# A helical minibinder meets a DUF1330 protein

The target, a DUF1330 domain-containing protein from Methylobacteriaceae: MPNGYWIARIAVTDPERYGAYVRALPAVVERFGGRFLVFGGRQDAVEGDVKPRNVVVAFDDYETARACWQSQEYVEVAKLRAGAAEVDVVIVEGVGS

The starting binder, 77 residues long: DEFEEVQKFVVENADEFEKLVKQYGDEGVKLLREFVEAVRKNGSVDVEETREAFRKLLEVPVDLIYYQFYLWLKRNQ

This is the structural model for those sequences.
């Protein structure tokens, strides 16, 4: 069964406020069985328009990834980043194994 | 104030953070050392000088710092 993923590209505009989001996010992700594969680690911007930070979360499947995003728990946590970052997020299905 | 708490956490664990931040380059280490020195000079994390130094540090590894803080809180529950 293919995994589901959050893939986020982020430009932080208020690190103090954004930090609150980063602190609260893992508990919600873990509640849905999600795993951080990339969490703001080093990037090399090699082509195209990029943002400085990346987050990749893997879930057991695409519907679980969507369920986490749509959950009340995540909606409340997402408020913590309002006005503190510009984000581009997609929810995608992987190739499977 | 969680911002204060995370600042104290970083100061108390500065040696560990130095090793982690170095993976992002020397600028992060420089900013970490500046933050620690500002805390030592002021005797507090709750003054504008120390908060501003911490904001500058966060521009490099905010995810690293706050995720480590989350793990630390989880361990101490």
């Amino acid at each position: 069964m293919p995994n589901g993923y959050w893939i986020a590209r982020i430009a932080v505009t208020d690190p103090e406020r954004y930090g609150a989001y980063v602190r609260a996010l893992p508990a919600v992700v873990e509640r849905f069985g999600g795993r951080f594969l990339v969490f703001g680690g080093r990037q090399d911007a090699v082509e195209g328009d990029v943002k400085p930070r990346n987050v990749v979360v893997a879930f057991d499947d695409y519907e679980t990834a969507r369920a986490c995003w749509q959950s009340q728990e995540y909606v409340e946590v997402a408020k913590l980043r309002a006005g503190a970052a510009e984000v581009d997020v997609v929810i995608v299905e992987g190739v499977g194994s | 104030d969680e911002f204060e708490e995370v600042q104290k956490f970083v100061v108390e664990n500065a040696d560990e953070f130095e090793k982690l931040v170095k993976q992002y380059g020397d600028e992060g280490v420089k900013l970490l050392r500046e933050f620690v020195e500002a805390v030592r000079k002021n005797g507090s994390v709750d003054v504008e000088e120390t908060r501003e130094a911490f904001r500058k540090l966060l521009e490099v590894p905010v995810d690293l710092i706050y995720y480590q803080f989350y793990l630390w809180l989880k361990r101490n529950q």

The target's site combines a helical stretch, Pro15 to Glu30, with strand residues including Phe39, Arg53 and Val55, and a loop from Gly40 to Arg42. The binder lays its third helix across this surface, presenting Asp63, Tyr66, Tyr67, Phe69 and Tyr70, while its first helix adds Glu2, Phe3 and Tyr24.

Every binding outcome here is computed from predicted structures, and nothing is measured. Each candidate makes one or two replacements in the baseline, the best design so far, and is compared with it.

## The central patch and the neighbouring loop

Carrying p.Asp63Tyr and p.Tyr67Phe, the binder is predicted to be far weaker than the baseline. Its Asp63 forms a salt bridge with target Arg53 and hydrogen-bonds to the backbone of Gly40, while its Tyr67 rests against target Pro26 and Phe39. The candidate gives up both a charge and a hydroxyl and has no reliable placement, so neither replacement can yet be blamed.

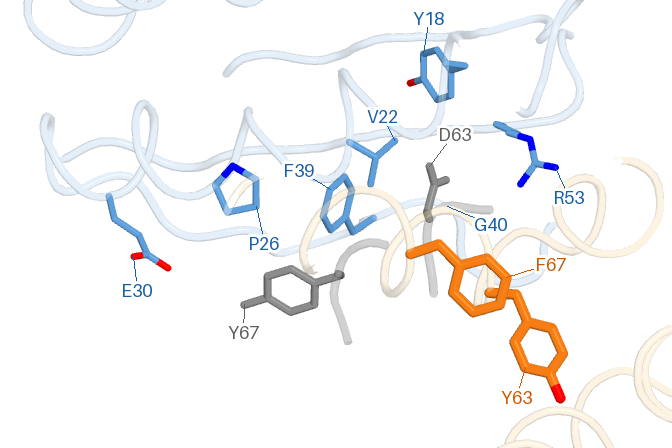
Replacements p.Asp63Tyr and p.Tyr67Phe are overlaid on the earlier pose near target Pro26, Phe39 and Arg53, with old side chains gray, new ones orange and target residues blue. Only one of the repeated predictions is pictured each time, with dashes for its possible hydrogen bonds; a bond that most other predictions lack is treated as absent in the text.

With p.Tyr24Lys, predicted binding worsens. Binder Tyr24 lies against Gly41 and Arg42 of the target loop. Lysine leaves the binding mode uncertain, perhaps because it trades a flat ring for a positive charge beside an arginine.

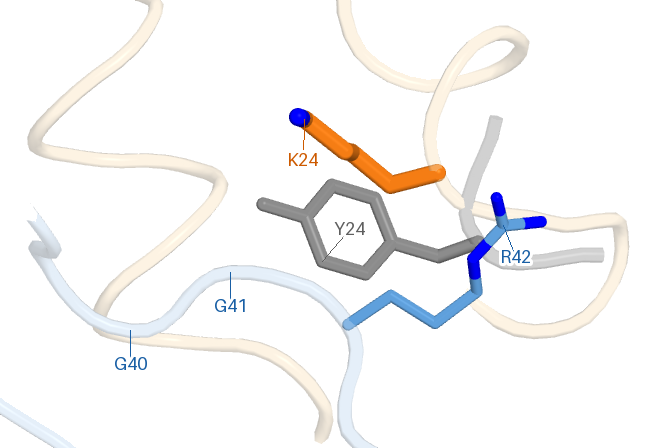
Here p.Tyr24Lys is overlaid on the earlier pose beside target Gly40, Gly41 and Arg42.

Predicted affinity for p.Val47Ser with p.Asp63Tyr is improved. Binder position 47 sits in a loop and makes no lasting target contact as either residue. At 63, tyrosine gives up the salt bridge and the bond to Gly40, but hydrogen-bonds to target Tyr18 and nestles among Tyr18, Val22, Phe39, Gly40, Arg53 and Val55. A ring plausibly fills this largely hydrophobic patch better than a small acid, though the pair does not isolate that effect. Both replacements enter the baseline.

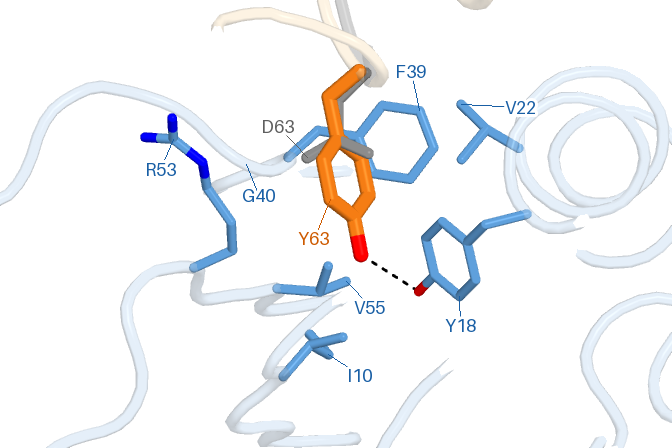
The p.Asp63Tyr replacement is shown among target Tyr18, Val22, Phe39, Arg53 and Val55.

Carrying p.Gln23Glu and p.Val60Pro, the binder is expected to be much weaker. Its Gln23 only grazes target Arg42, whereas its Val60 makes a backbone hydrogen bond with target Arg53. No convincing complex emerges. Proline has no amide hydrogen and restricts the backbone, so it could disturb that bond, but the glutamate may also contribute.

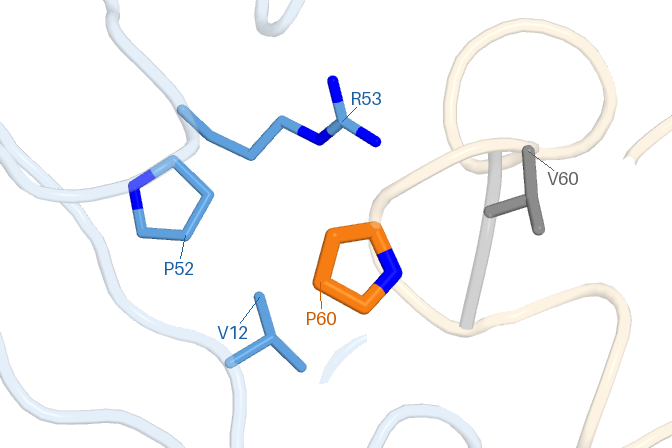
An overlay on the earlier pose shows p.Val60Pro near target Val12, Pro52 and Arg53.

## Along the target helix

For p.Glu2Lys with p.Phe3Leu, modelled binding falls sharply. In the baseline, binder Glu2 forms a salt bridge with target Arg23, and binder Phe3 leans on target Glu16. The candidate cannot be placed with confidence. Likely causes are a positive charge facing the arginine, the loss of the ring, or both.

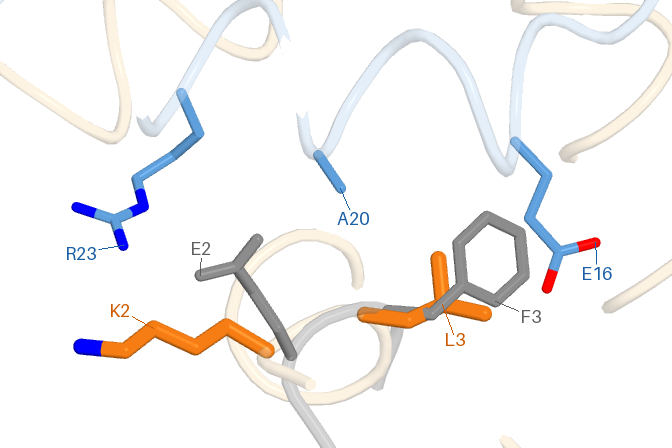
Replacements p.Glu2Lys and p.Phe3Leu appear on the earlier pose with target Glu16, Ala20 and Arg23.

Computed affinity for p.Tyr63Glu with p.Tyr66Ala is severely compromised. Binder Tyr63 fills the central patch, and binder Tyr66 covers target Gly19, Val22 and Arg23. Removing both rings probably strips away much of the buried surface, and the binder no longer finds a definite position.

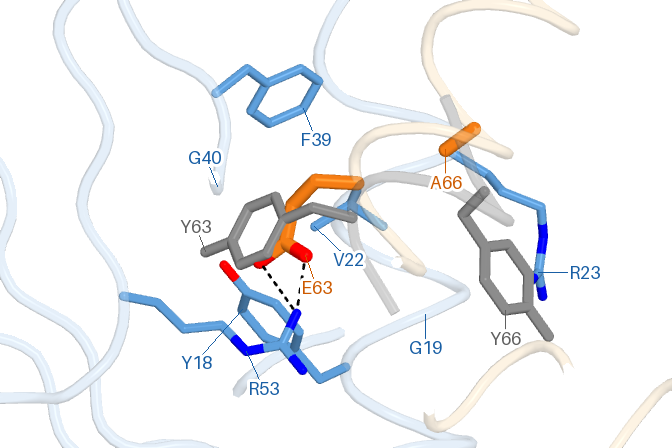
Replacements p.Tyr63Glu and p.Tyr66Ala are drawn with target Tyr18, Gly19, Val22 and Arg53.

Carrying p.Trp72Tyr, the binder is predicted to bind about as well as the baseline. Although position 72 belongs to the binder's third helix, neither ring steadily touches the target, which may explain the indifference. The baseline keeps Trp72.

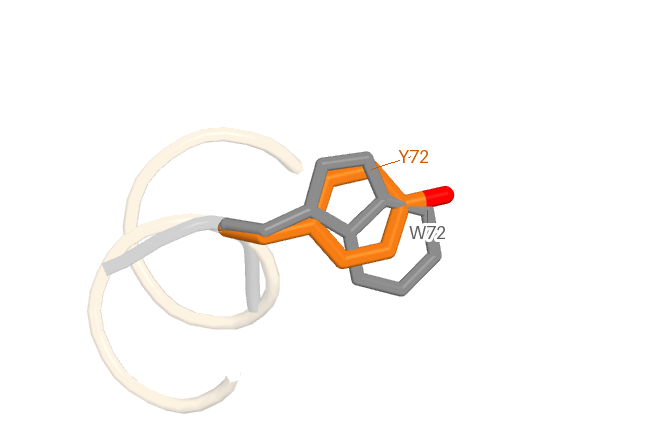
This view of p.Trp72Tyr has no target residue close enough to draw.

With p.Glu2Arg, predicted binding worsens greatly. The binder's acidic partner for target Arg23 becomes another arginine, and the complex is no longer well defined. This lone replacement agrees with the earlier lysine candidate: a positive charge seems unwelcome at position 2.

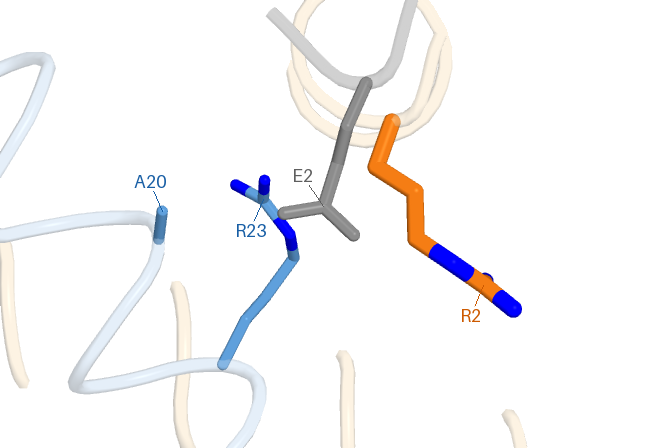
The p.Glu2Arg replacement is shown beside target Ala20 and Arg23.

Expected affinity for p.Glu2Pro with p.Tyr67Phe is far lower. Proline cannot keep the salt bridge to target Arg23, and phenylalanine alters the ring lying against target Pro26 and Phe39. The resulting placement is unreliable, and either replacement could be responsible.

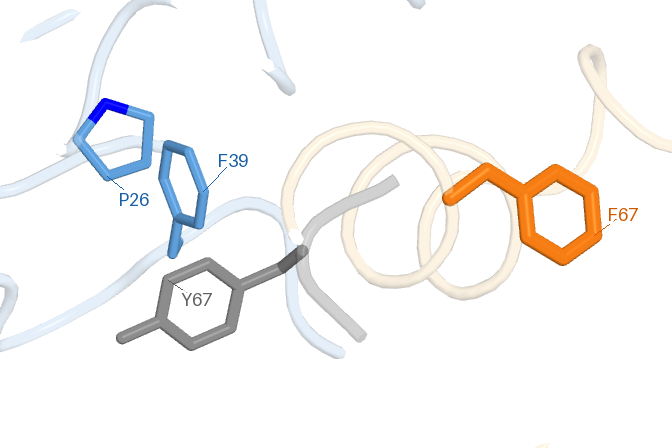
Here p.Tyr67Phe is laid onto the earlier pose next to target Pro26 and Phe39.

Carrying p.Leu58Arg and p.Tyr66Phe, the binder is modelled as much weaker. Its Leu58 makes a nonpolar contact with target Pro15, which a charged arginine may suit poorly. Its Tyr66, lying over target Gly19, Val22 and Arg23, loses only a hydroxyl. The prediction settles on no clear arrangement, and the two effects remain entangled.

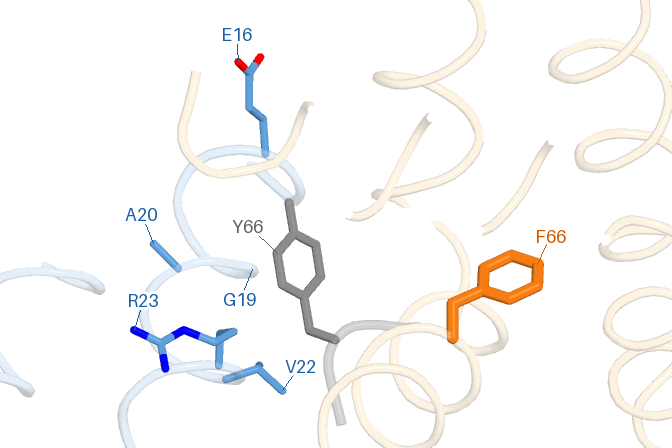
An overlay on the earlier pose shows p.Tyr66Phe with target Gly19, Val22 and Arg23.

For p.Tyr67Phe alone, computed binding drops steeply. Binder Tyr67 touches target Pro26 and Phe39 without any evident hydrogen bond, so the contacts do not explain why losing its hydroxyl leaves no dependable complex. The result does suggest that this replacement was enough to sink both earlier candidates containing it, masking the value of Tyr63 in the first.

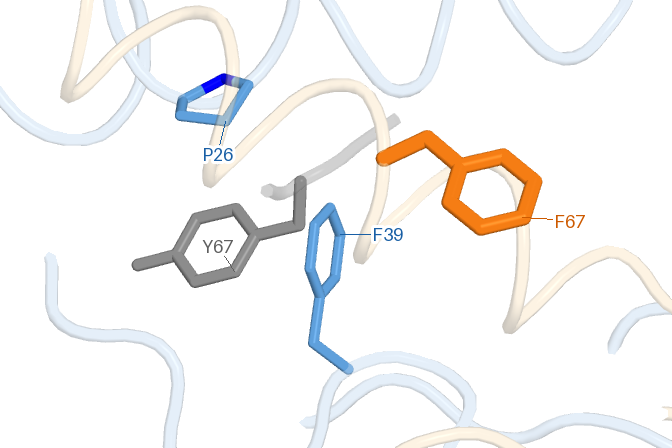
The p.Tyr67Phe replacement is superimposed on the earlier pose by target Pro26 and Phe39.

## The binder's third helix and the charged rim

Predicted affinity for p.Pro61Thr is greatly improved. Neither residue makes steady contact with the target, but neighbouring binder Val62 regains a contact with target Tyr18 that the starting design had. Replacing a rigid proline may let this part of the third helix settle more comfortably against the site. Thr61 joins the baseline.

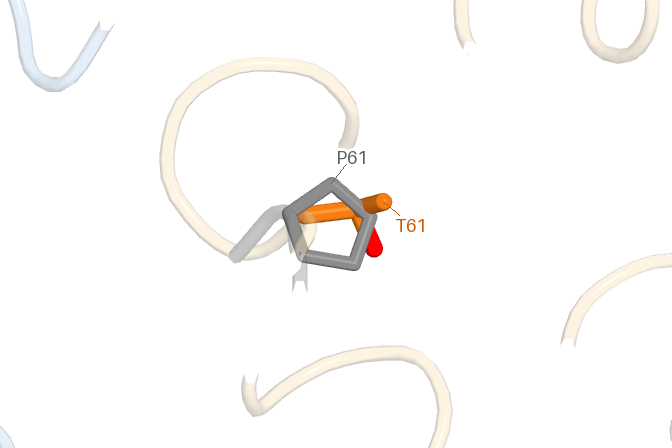
The p.Pro61Thr replacement is shown with no target residue near enough to include.

Carrying p.Leu58Phe and p.Tyr66Lys, the binder is expected to be far weaker than this new baseline. One replacement adds bulk against target Pro15, and the other puts a flexible, charged chain where a ring covered target Gly19 and Val22. No trustworthy placement results. Glycine leaves a flat spot on a helix that rings often suit, but crowding at binder position 58 is also possible.

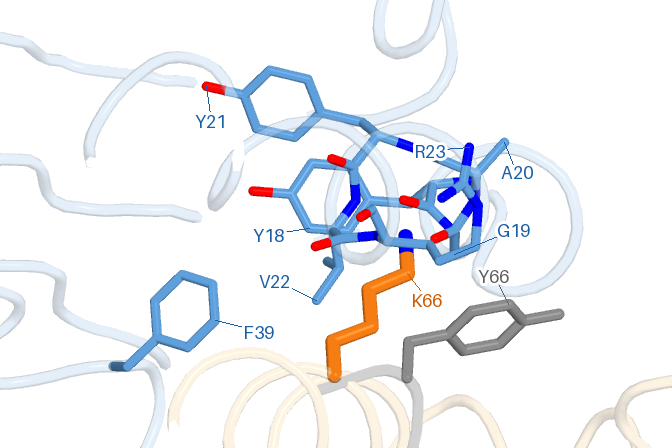
Here p.Tyr66Lys is overlaid on the earlier pose near target Gly19, Val22 and Arg23.

With p.Lys74Asn, predicted binding holds about level. Binder Lys74 forms a salt bridge with target Glu30, while asparagine makes no persistent contact. Salt bridges at an interface's edge often add little because water competes for both charges, and that may apply here. Lys74 stays.

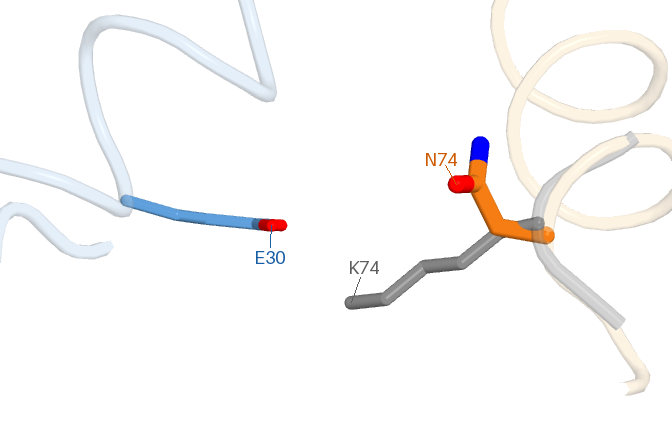
The p.Lys74Asn replacement is drawn with target Glu30.

Modelled affinity for p.Tyr24Ser with p.Arg55Glu is reduced. Serine loses the binder's contact with target Gly41 and Arg42. At binder position 55, a salt bridge with target Glu16 gives way to two negative charges close together. Both changes look unfavourable, though their shares are unknown.

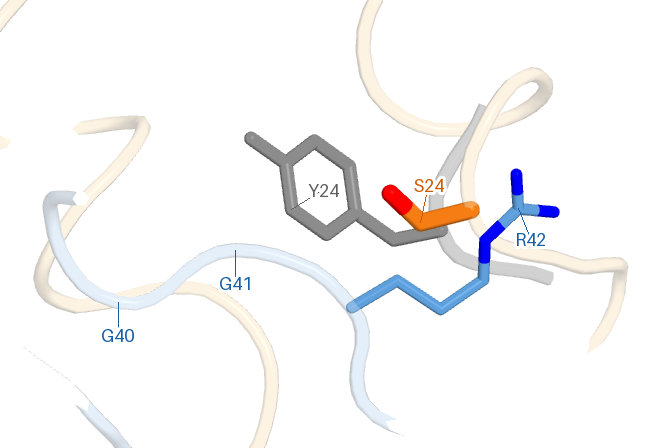
The p.Tyr24Ser replacement appears beside target Gly40, Gly41 and Arg42.

## Around target Arg53 and Arg23

Carrying p.Tyr63Asp, the binder is predicted to be far weaker. Aspartate restores the salt bridge with target Arg53 and still touches Phe39 and Gly40, but loses the contacts with Tyr18, Val22 and Val55. Binder Val60 also loses its backbone hydrogen bond with Arg53. Because Ser47 remains, this reversal isolates position 63 and supports the idea that filling the patch matters more than pairing the charge.

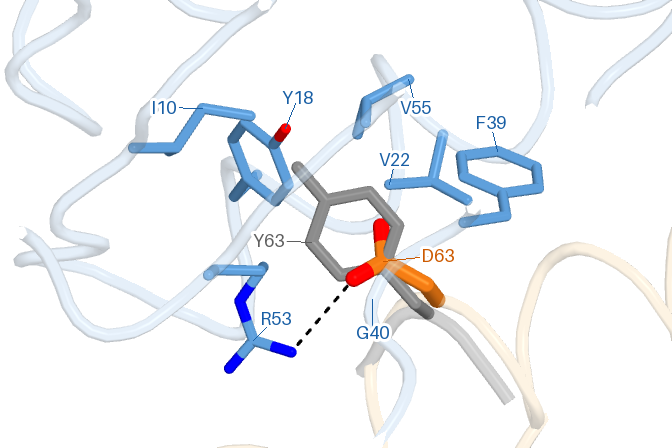
The p.Tyr63Asp replacement is shown among target Tyr18, Val22, Phe39, Gly40 and Arg53.

For p.Phe69Glu, computed binding worsens dramatically. Binder Phe69 lies against target Arg23. Glutamate might seem a natural partner for arginine, yet it leaves the binding mode unresolved. The arginine may be better served by a broad ring, since binder Glu2 already offers it a negative charge.

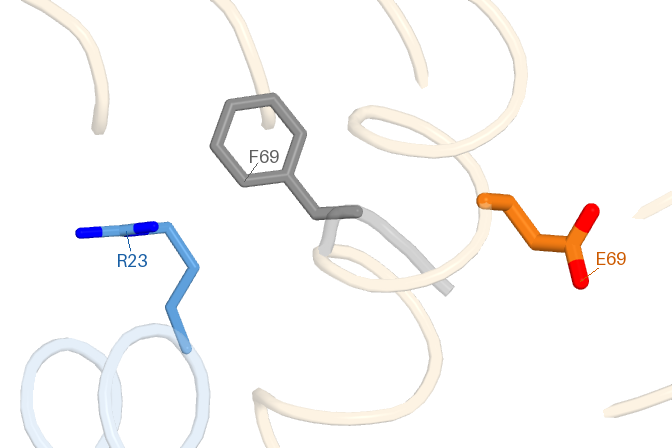
An overlay on the earlier pose shows p.Phe69Glu beside target Arg23.

## What this surface wants

The best design carries p.Val47Ser, p.Pro61Thr and p.Asp63Tyr. Its interface is confidently modelled, and it is predicted to bind far better than the starting design.

Its sequence: DEFEEVQKFVVENADEFEKLVKQYGDEGVKLLREFVEAVRKNGSVDSEETREAFRKLLEVTVYLIYYQFYLWLKRNQ

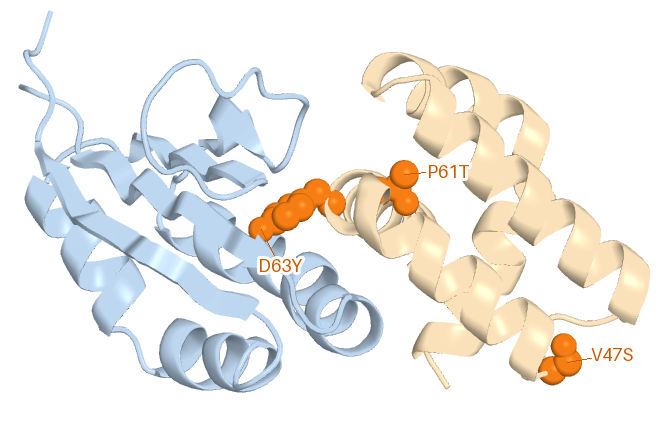
The final complex shows the target in pale blue and the binder in pale orange, with side chains that differ from the start as orange spheres.

The predictions favor an aromatic face on the binder's third helix. Single replacements support tyrosine at 63 for the patch around target Tyr18 and Phe39, tyrosine over phenylalanine at 67, and phenylalanine over an acid at 69. They also favor threonine over proline at 61, even without direct contact. Binder Leu58 and Tyr66 look useful but change only in paired replacements, and binder Tyr70, which hydrogen-bonds to target Glu30, is untested.

Around that core, the predictions favor an acid at binder position 2 facing target Arg23, a tyrosine at 24 against the target loop and, less certainly, a positive charge at 55 facing target Glu16. Binder positions 72 and 74 tolerate the replacements tried. The changes to avoid are those that bring like charges together, trade interface rings for small or charged side chains, or put proline at binder position 61 and probably 60.